# Shaping a minibinder for a spider SCAN box protein

The target is a SCAN box domain-containing protein from Araneus ventricosus.

Target sequence: MFERLAKQAEILETTWVTHLLGLLPYDVAQLIAREPDEIANDYGEVKKILLKRYKLTPEKFRQKFFMHNKNLGSTWKNFAYELRSFFNEWVNEVKADSFEKLNDLIITDQIKRKVSQERKDHFIDEWSMLNSPDDLVETLDDYDTLRSKRDDL

Starting binder: MTEEQKKEIARKGAEIFMDTLEELLEKYAEDDESDEEVSSKAIDEASEFMLDAMEIMKAQVEAENQ

Structure prediction before any mutation:
């Protein structure tokens, strides 16, 4: 019984990976194609890579917006135009196209910008994946519990 | 709110953010502060204004629904 289920899973896994790679954008398919064959043909590993990529997408685009610097000699009006372009790119790529999604995106950003570098360094492995206010606040509050901090008011 | 109403509020919110940011950058560029301080302050205030505006639009839509 288990051997039949394992064979069925292997067949579905192989078909799923082949079908998925054919549907992905070229740059995403190349991300998987660059892995060793043992990984690139393993459904669980491919799934992990893809999910990790999409979880990191909000932070990557957030940094692109905030790390953009004003060019020497340019006007503030031109800088605002450039920031508008990056903001639109950020919102569109993370699909923050509804009240809750845009609200959460900006609240998360506001909190992240006020967090000390010490805390960012402490959470270095998790930071890019803390993309909701609830996850971010829970993580920060758990850390601050050792310091007896309270957000009572 | 319907999904269409949520999308409309988000569209207006994003537009409000970008318009407010441009206005604040020009306003704070007159201050005697570094470019980094100007942009950081303008972004913070535009973000707060957008969030407030979206909450007001939500309240207006909900009041129209009774």

Every structure and outcome here is computed, so treat each as a plausible prediction that no measurement has confirmed.

## Charged side chains on helix 1

Problem: With the starting binder as the reference, would you keep the K6→P candidate or drop it?

Solution: Drop it; predicted binding suffers. The binder's K6 rests against target F99 and E100, forming a salt bridge with E100. Proline retains only a backbone hydrogen bond to F99, and binder M1 loses F99 too. The missing charge and proline's poor fit in helices probably both matter.

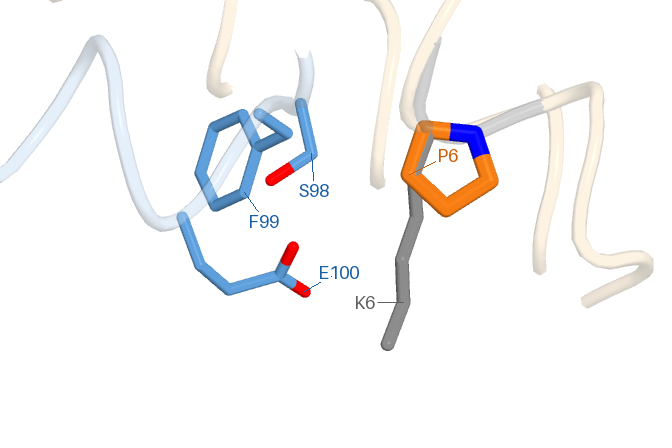
K6→P beside target S98, F99 and E100, with the old side chain gray, the new one orange and target residues blue. Dashes in these pictures mark polar contacts in a single prediction; a bond that most other predictions lack is treated as absent in the text.

Problem: Quick sanity check on E22→R: gain, loss, or wash?

Solution: A large predicted loss. Binder E22 lies against target A80 and pairs with R84. Arginine would put two positive charges together, which may be why the model cannot place this candidate reliably.

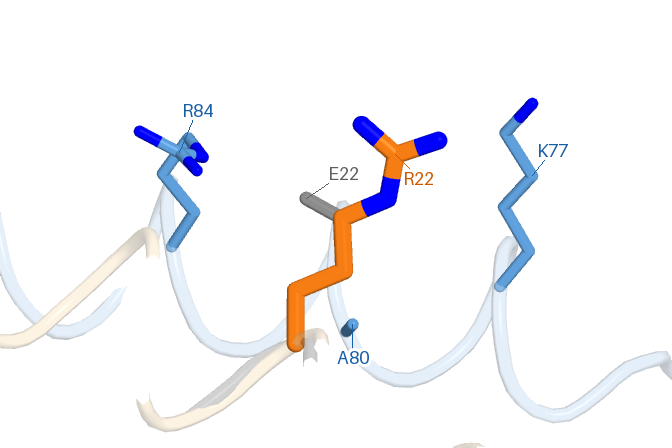
E22→R overlaid on the reference pose, near target K77, A80 and R84.

## Along helix 2

Problem: Tighter or looser binding after E36→R?

Solution: Much tighter, the model predicts. Binder E36 has no lasting contact, whereas arginine hydrogen-bonds to target N69 and the backbone of F66 and H68. Its reach and hydrogen-bond donors seem to outweigh the contacts that binder S40 and I43 lose with target R113. This candidate becomes the reference.

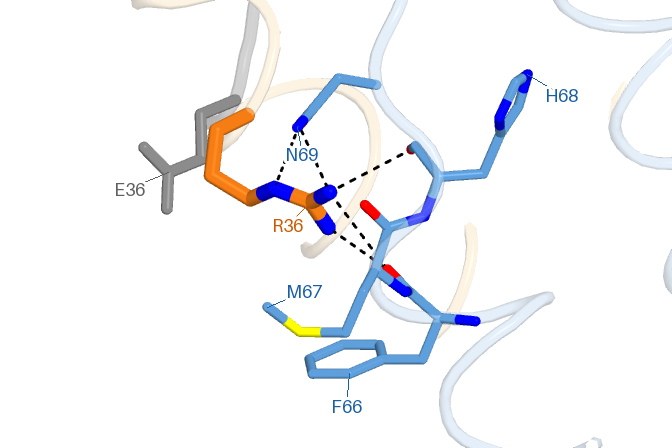
E36→R with target F66, M67, H68 and N69.

Problem: Will the target be bound less tightly after D35→E?

Solution: Yes, far less tightly in the prediction. Like D35, the longer glutamate touches target W76, and it adds packing and a salt bridge with K70. Binder I43 also picks up target F66. These apparent gains leave the decline unexplained.

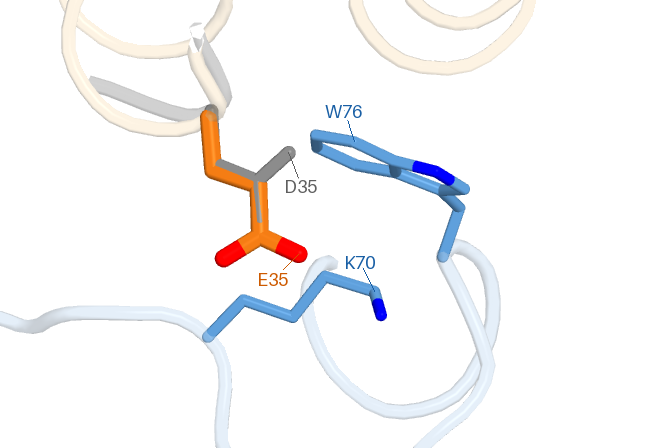
D35→E with target K70 and W76.

Problem: Could you let me know whether I43→K is likely to hurt the interaction?

Solution: No, the predicted interaction stays about the same. Lysine preserves I43's contact with target F65, reaches L83 and hydrogen-bonds to the backbone of F65 and F66. Binder R36 meanwhile loses its bonds to the target's backbone, so the changes may cancel. The reference keeps isoleucine.

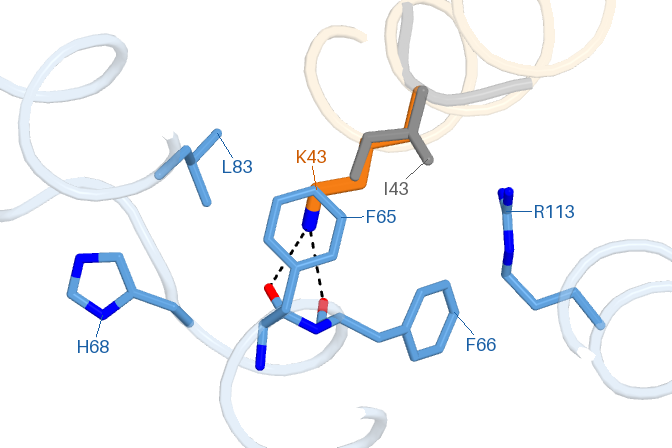
I43→K among target F65, F66, H68, L83 and R113.

Problem: Would K58→E be a step backward for this binder?

Solution: Yes, computed binding worsens sharply. Both side chains lie against target F99, and binder S40 and S47 even gain hydrogen bonds to target R113 and Q110. The contacts don't account for this, though a negative charge might sit poorly near the target's acidic D97 and E100.

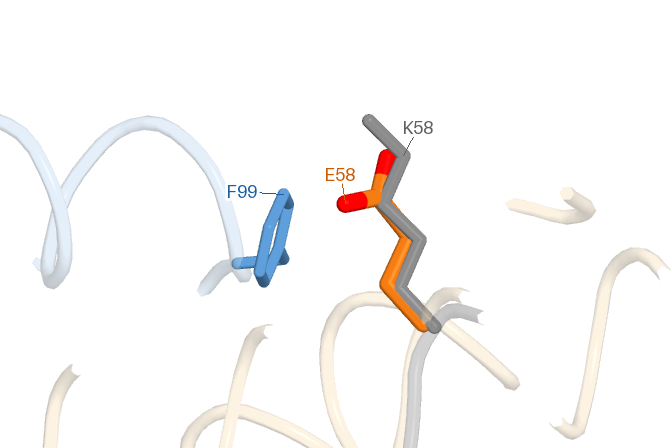
K58→E beside target F99.

## The nonpolar face

Problem: Would you keep the A10→L candidate or drop it?

Solution: Drop it; predicted binding falls steeply. Binder A10, on helix 1, nestles against target S98 and L102. With leucine, no dependable complex emerges, suggesting a space too small for much more than a methyl group.

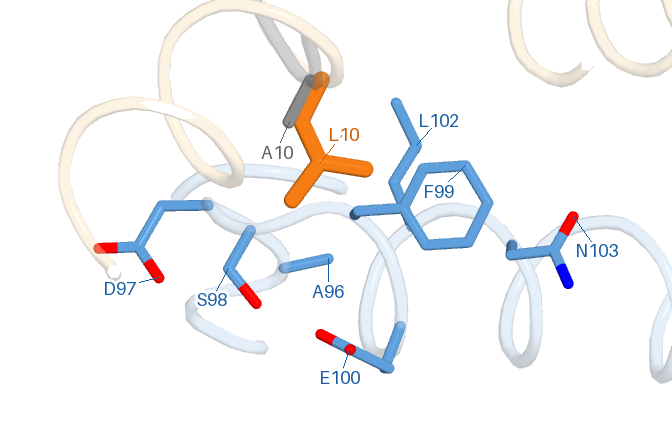
A10→L overlaid on the reference pose, near target D97, S98, F99 and L102.

Problem: Quick check on L21→F: gain, loss, or wash?

Solution: A heavy loss in the model. Leucine and phenylalanine both meet target L83 from helix 1. Elsewhere, binder S40 gains a hydrogen bond to target R113, while R36 loses its bond to H68. That trade explains little, but the bulky ring may crowd the interface.

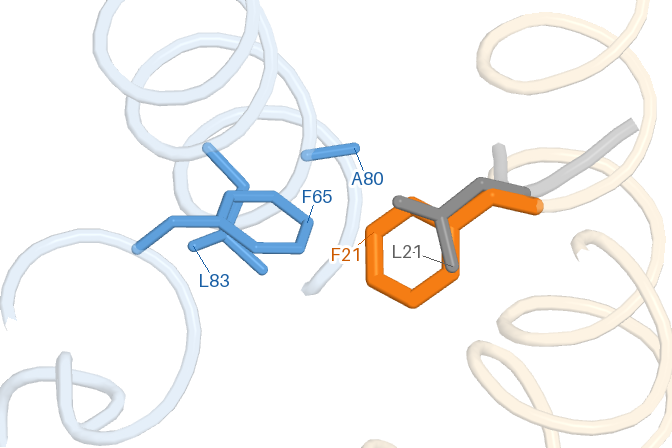
L21→F with target F65, A80 and L83.

Problem: Tighter or looser binding after I43→M?

Solution: Neither, really, by prediction. Flexible methionine extends the binder's contact from target F65 to F66 and L83, without evident benefit. Since lysine is tolerated too, this position looks permissive. The reference is unchanged.

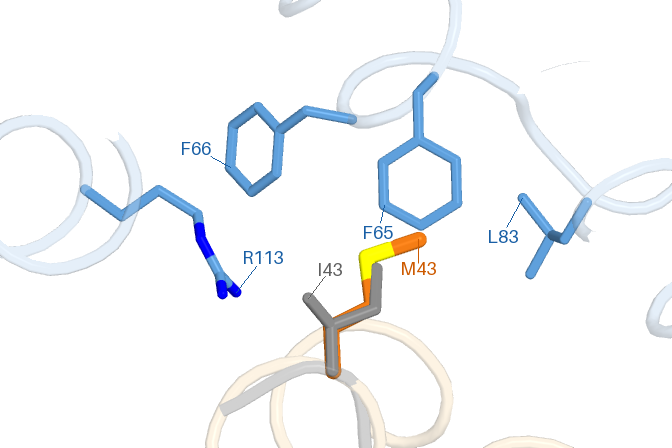
I43→M among target F65, F66, L83 and R113.

Problem: Will the target be bound less tightly after L51→F?

Solution: Yes, modelled binding is much weaker. On helix 2, binder L51 fits against target N103, I106 and I107. Phenylalanine is also hydrophobic, yet leaves the binder's placement uncertain. Its broad, rigid ring probably mismatches this stretch of target helix.

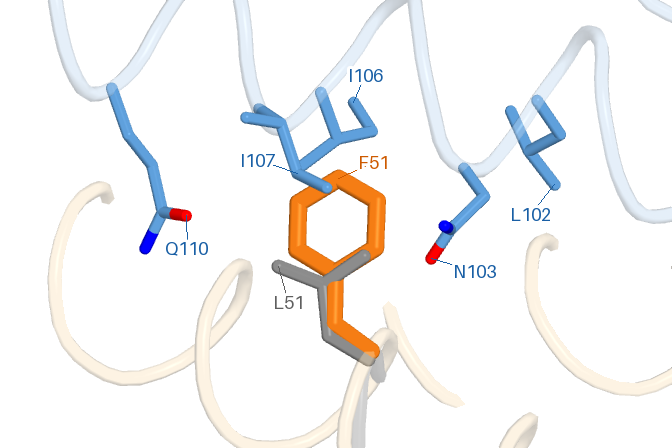
L51→F overlaid on the reference pose, near target N103, I106, I107 and Q110.

Problem: Could you tell me whether F17→L is likely to hurt the interaction?

Solution: Yes, it is expected to hurt badly. Binder F17, on helix 1, spans the target's F65 and F87 rings, while leucine reaches only F87. Binder M1 and S47 also lose packing, and E22 loses its salt bridge to target R84. The ring may help seat the whole binder.

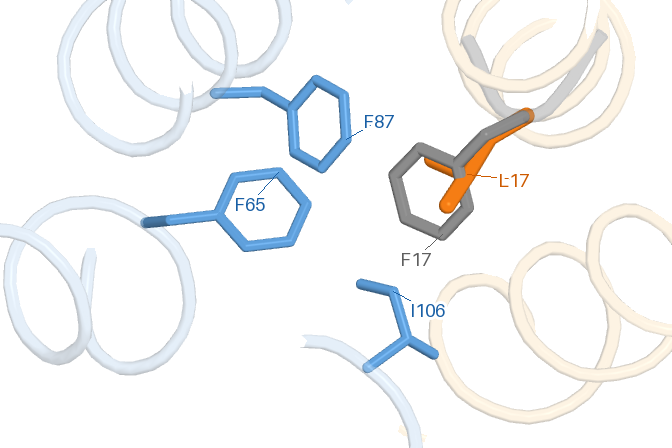
F17→L with target F65, F87 and I106.

Problem: Would L51→Y be a step backward?

Solution: Yes, a long way back in predicted binding. Leucine's fit against target N103, I106 and I107 gives way to an unreliable pose. Tyrosine echoes phenylalanine, pointing to ring size or shape as the likely trouble.

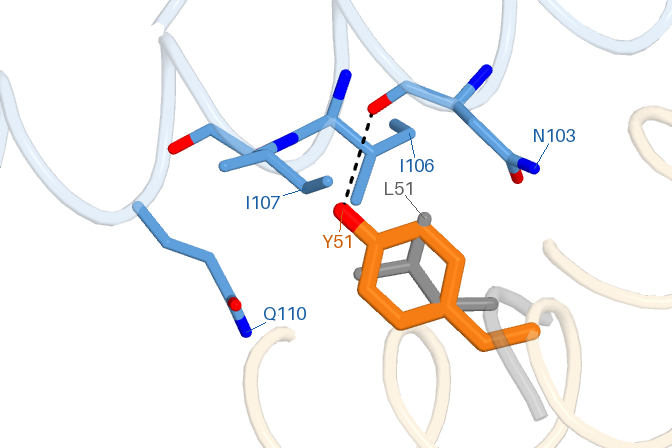
L51→Y beside target N103, I106, I107 and Q110.

## The polar rim

Problem: Would you keep the R36→Q candidate or drop it?

Solution: Drop it; computed binding suffers greatly. Glutamine merely grazes target F66 and N69, giving up arginine's hydrogen bonds to F66, H68 and N69. As with the original glutamate, a shorter polar side chain apparently cannot do arginine's job.

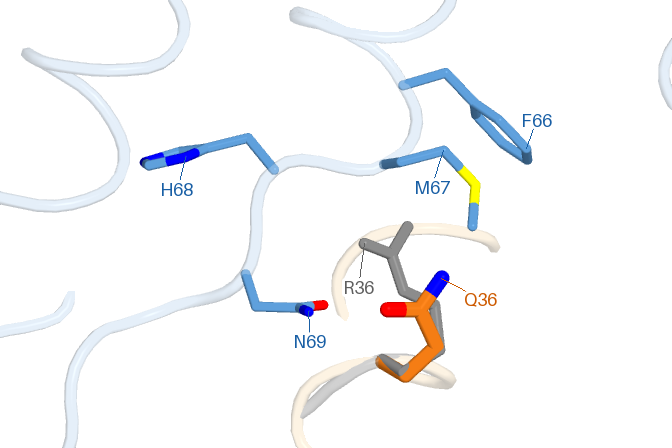
R36→Q with target F66, M67, H68 and N69.

Problem: Sanity check on E22→F: gain, loss, or wash?

Solution: A major predicted loss. Phenylalanine cannot replace the binder's salt bridge to target R84, and the model settles on no trustworthy arrangement. With neutral and positive replacements both faring poorly, the acid itself probably matters, although both are also bulkier.

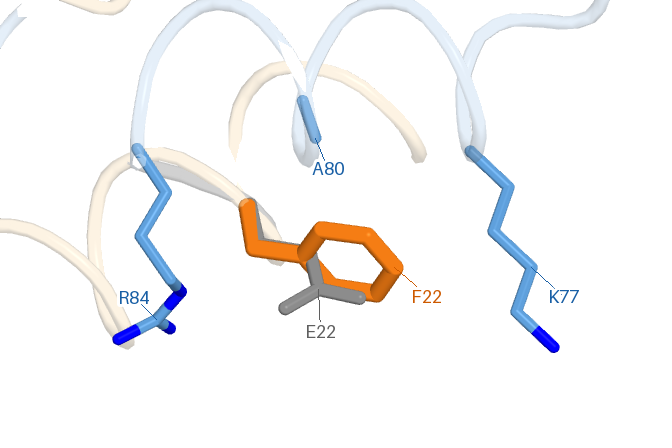
E22→F overlaid on the reference pose, near target K77, A80 and R84.

Problem: Tighter or looser binding after K7→R?

Solution: Looser, according to the model. On helix 1, either side chain only brushes target D97 and S98, and the charge is conserved. Nothing in the contacts explains the difference.

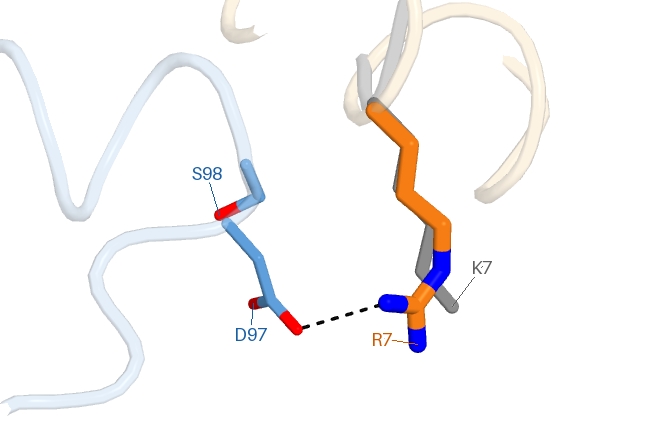
K7→R beside target D97 and S98.

## Around the target's phenylalanines and isoleucines

Problem: Will the target be bound less tightly after F17→R?

Solution: Yes, predicted binding is far weaker. The binder's ring against target F65 and F87 is gone, and no convincing pose remains. Arginine is long, but burying its charge in this oily patch is probably costly.

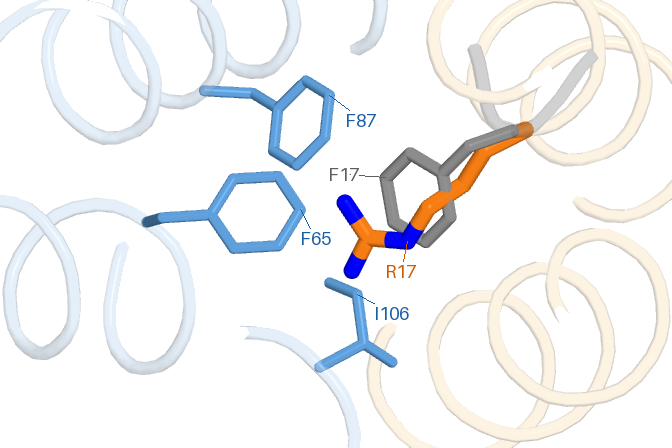
F17→R with target F65, F87 and I106.

Problem: Could you let me know whether L21→V is likely to hurt the interaction?

Solution: No, it is predicted to help. Valine hardly reaches target L83, which leucine packs against. However, binder A14 now meets target F87, M18 meets F65, and E48 hydrogen-bonds to Q110. Less bulk may let the neighbors settle closer, consistent with phenylalanine's poor showing here. This candidate becomes the reference.

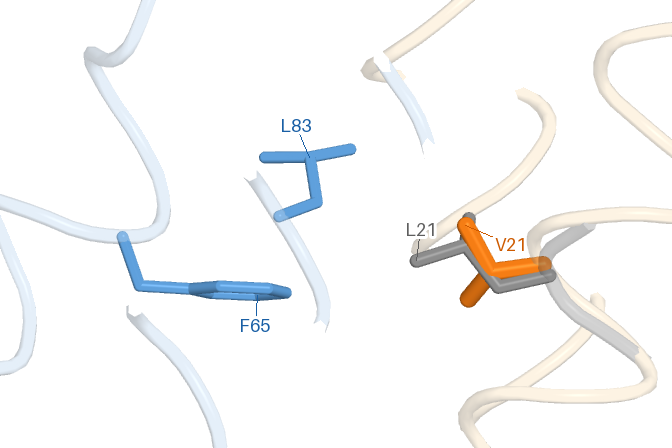
L21→V with target F65 and L83.

Problem: Would E55→R be a step backward?

Solution: No, more like standing still in the model. Both side chains only skim target F99 from helix 2, so reversing the charge probably disturbs little. The reference keeps glutamate.

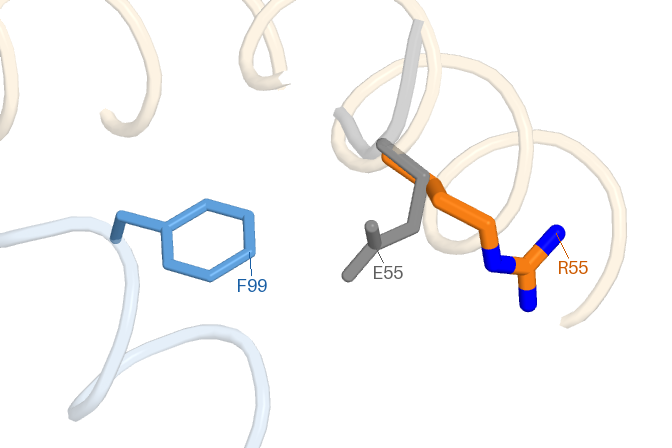
E55→R beside target F99.

Problem: Would you keep the L51→D candidate or drop it?

Solution: Drop it; predicted binding deteriorates severely. Short, charged aspartate is a poor substitute for leucine against target N103, I106 and I107, and the binder's position becomes doubtful. Together with the aromatic substitutions, this suggests that both shape and hydrophobicity count.

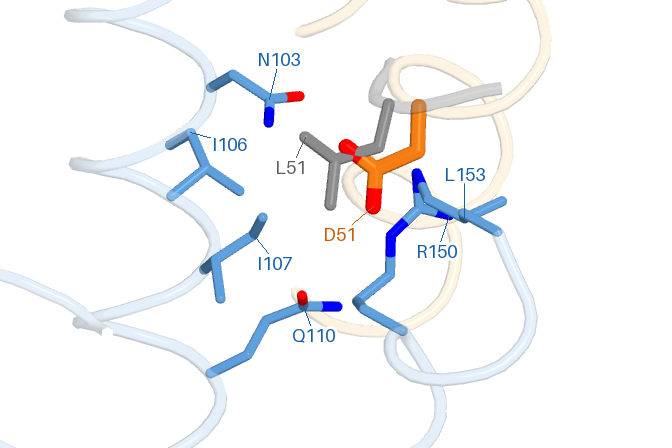
L51→D overlaid on the reference pose, near target N103, I106, I107 and Q110.

## What this target wants

The best design carries E36→R and L21→V. Its predicted binding is far better than the starting binder's, and its interface is modelled with confidence.

Final binder: MTEEQKKEIARKGAEIFMDTVEELLEKYAEDDESDREVSSKAIDEASEFMLDAMEIMKAQVEAENQ

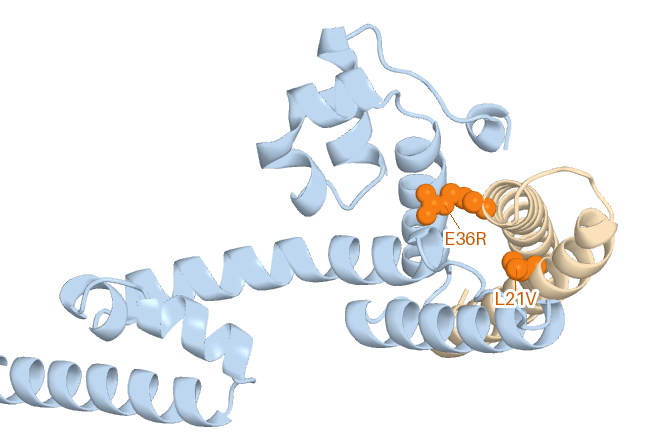
The final complex, with the target pale blue, the binder pale orange and side chains that differ from the start as orange spheres.

The predictions favor a carefully sized nonpolar face. Binder F17 supplies a ring for target F65 and F87, L51 an aliphatic fit against I106 and I107, and A10 a small side chain beside L102. At binder position 21, less bulk is preferred. Binder L25, V38, M50 and M54 extend this face across target W76, F79, F99 and L102, though none is varied here.

Around that face, the model favors binder K6 paired with target E100, E22 paired with R84, and a long hydrogen-bond donor at 36. In the final design, R36 bonds to target N69, though its backbone bonds no longer appear. Binder positions 43 and 55 tolerate the alternatives tried.

The predictions argue against proline at binder position 6, extra bulk at 10 or 21, rings at 51, charges at 17 or 51, and losing the acid at 22. They also favor leaving the binder's K7, D35 and K58 alone, for reasons the contacts don't reveal. Against this target, added contacts do not reliably mean better predicted binding.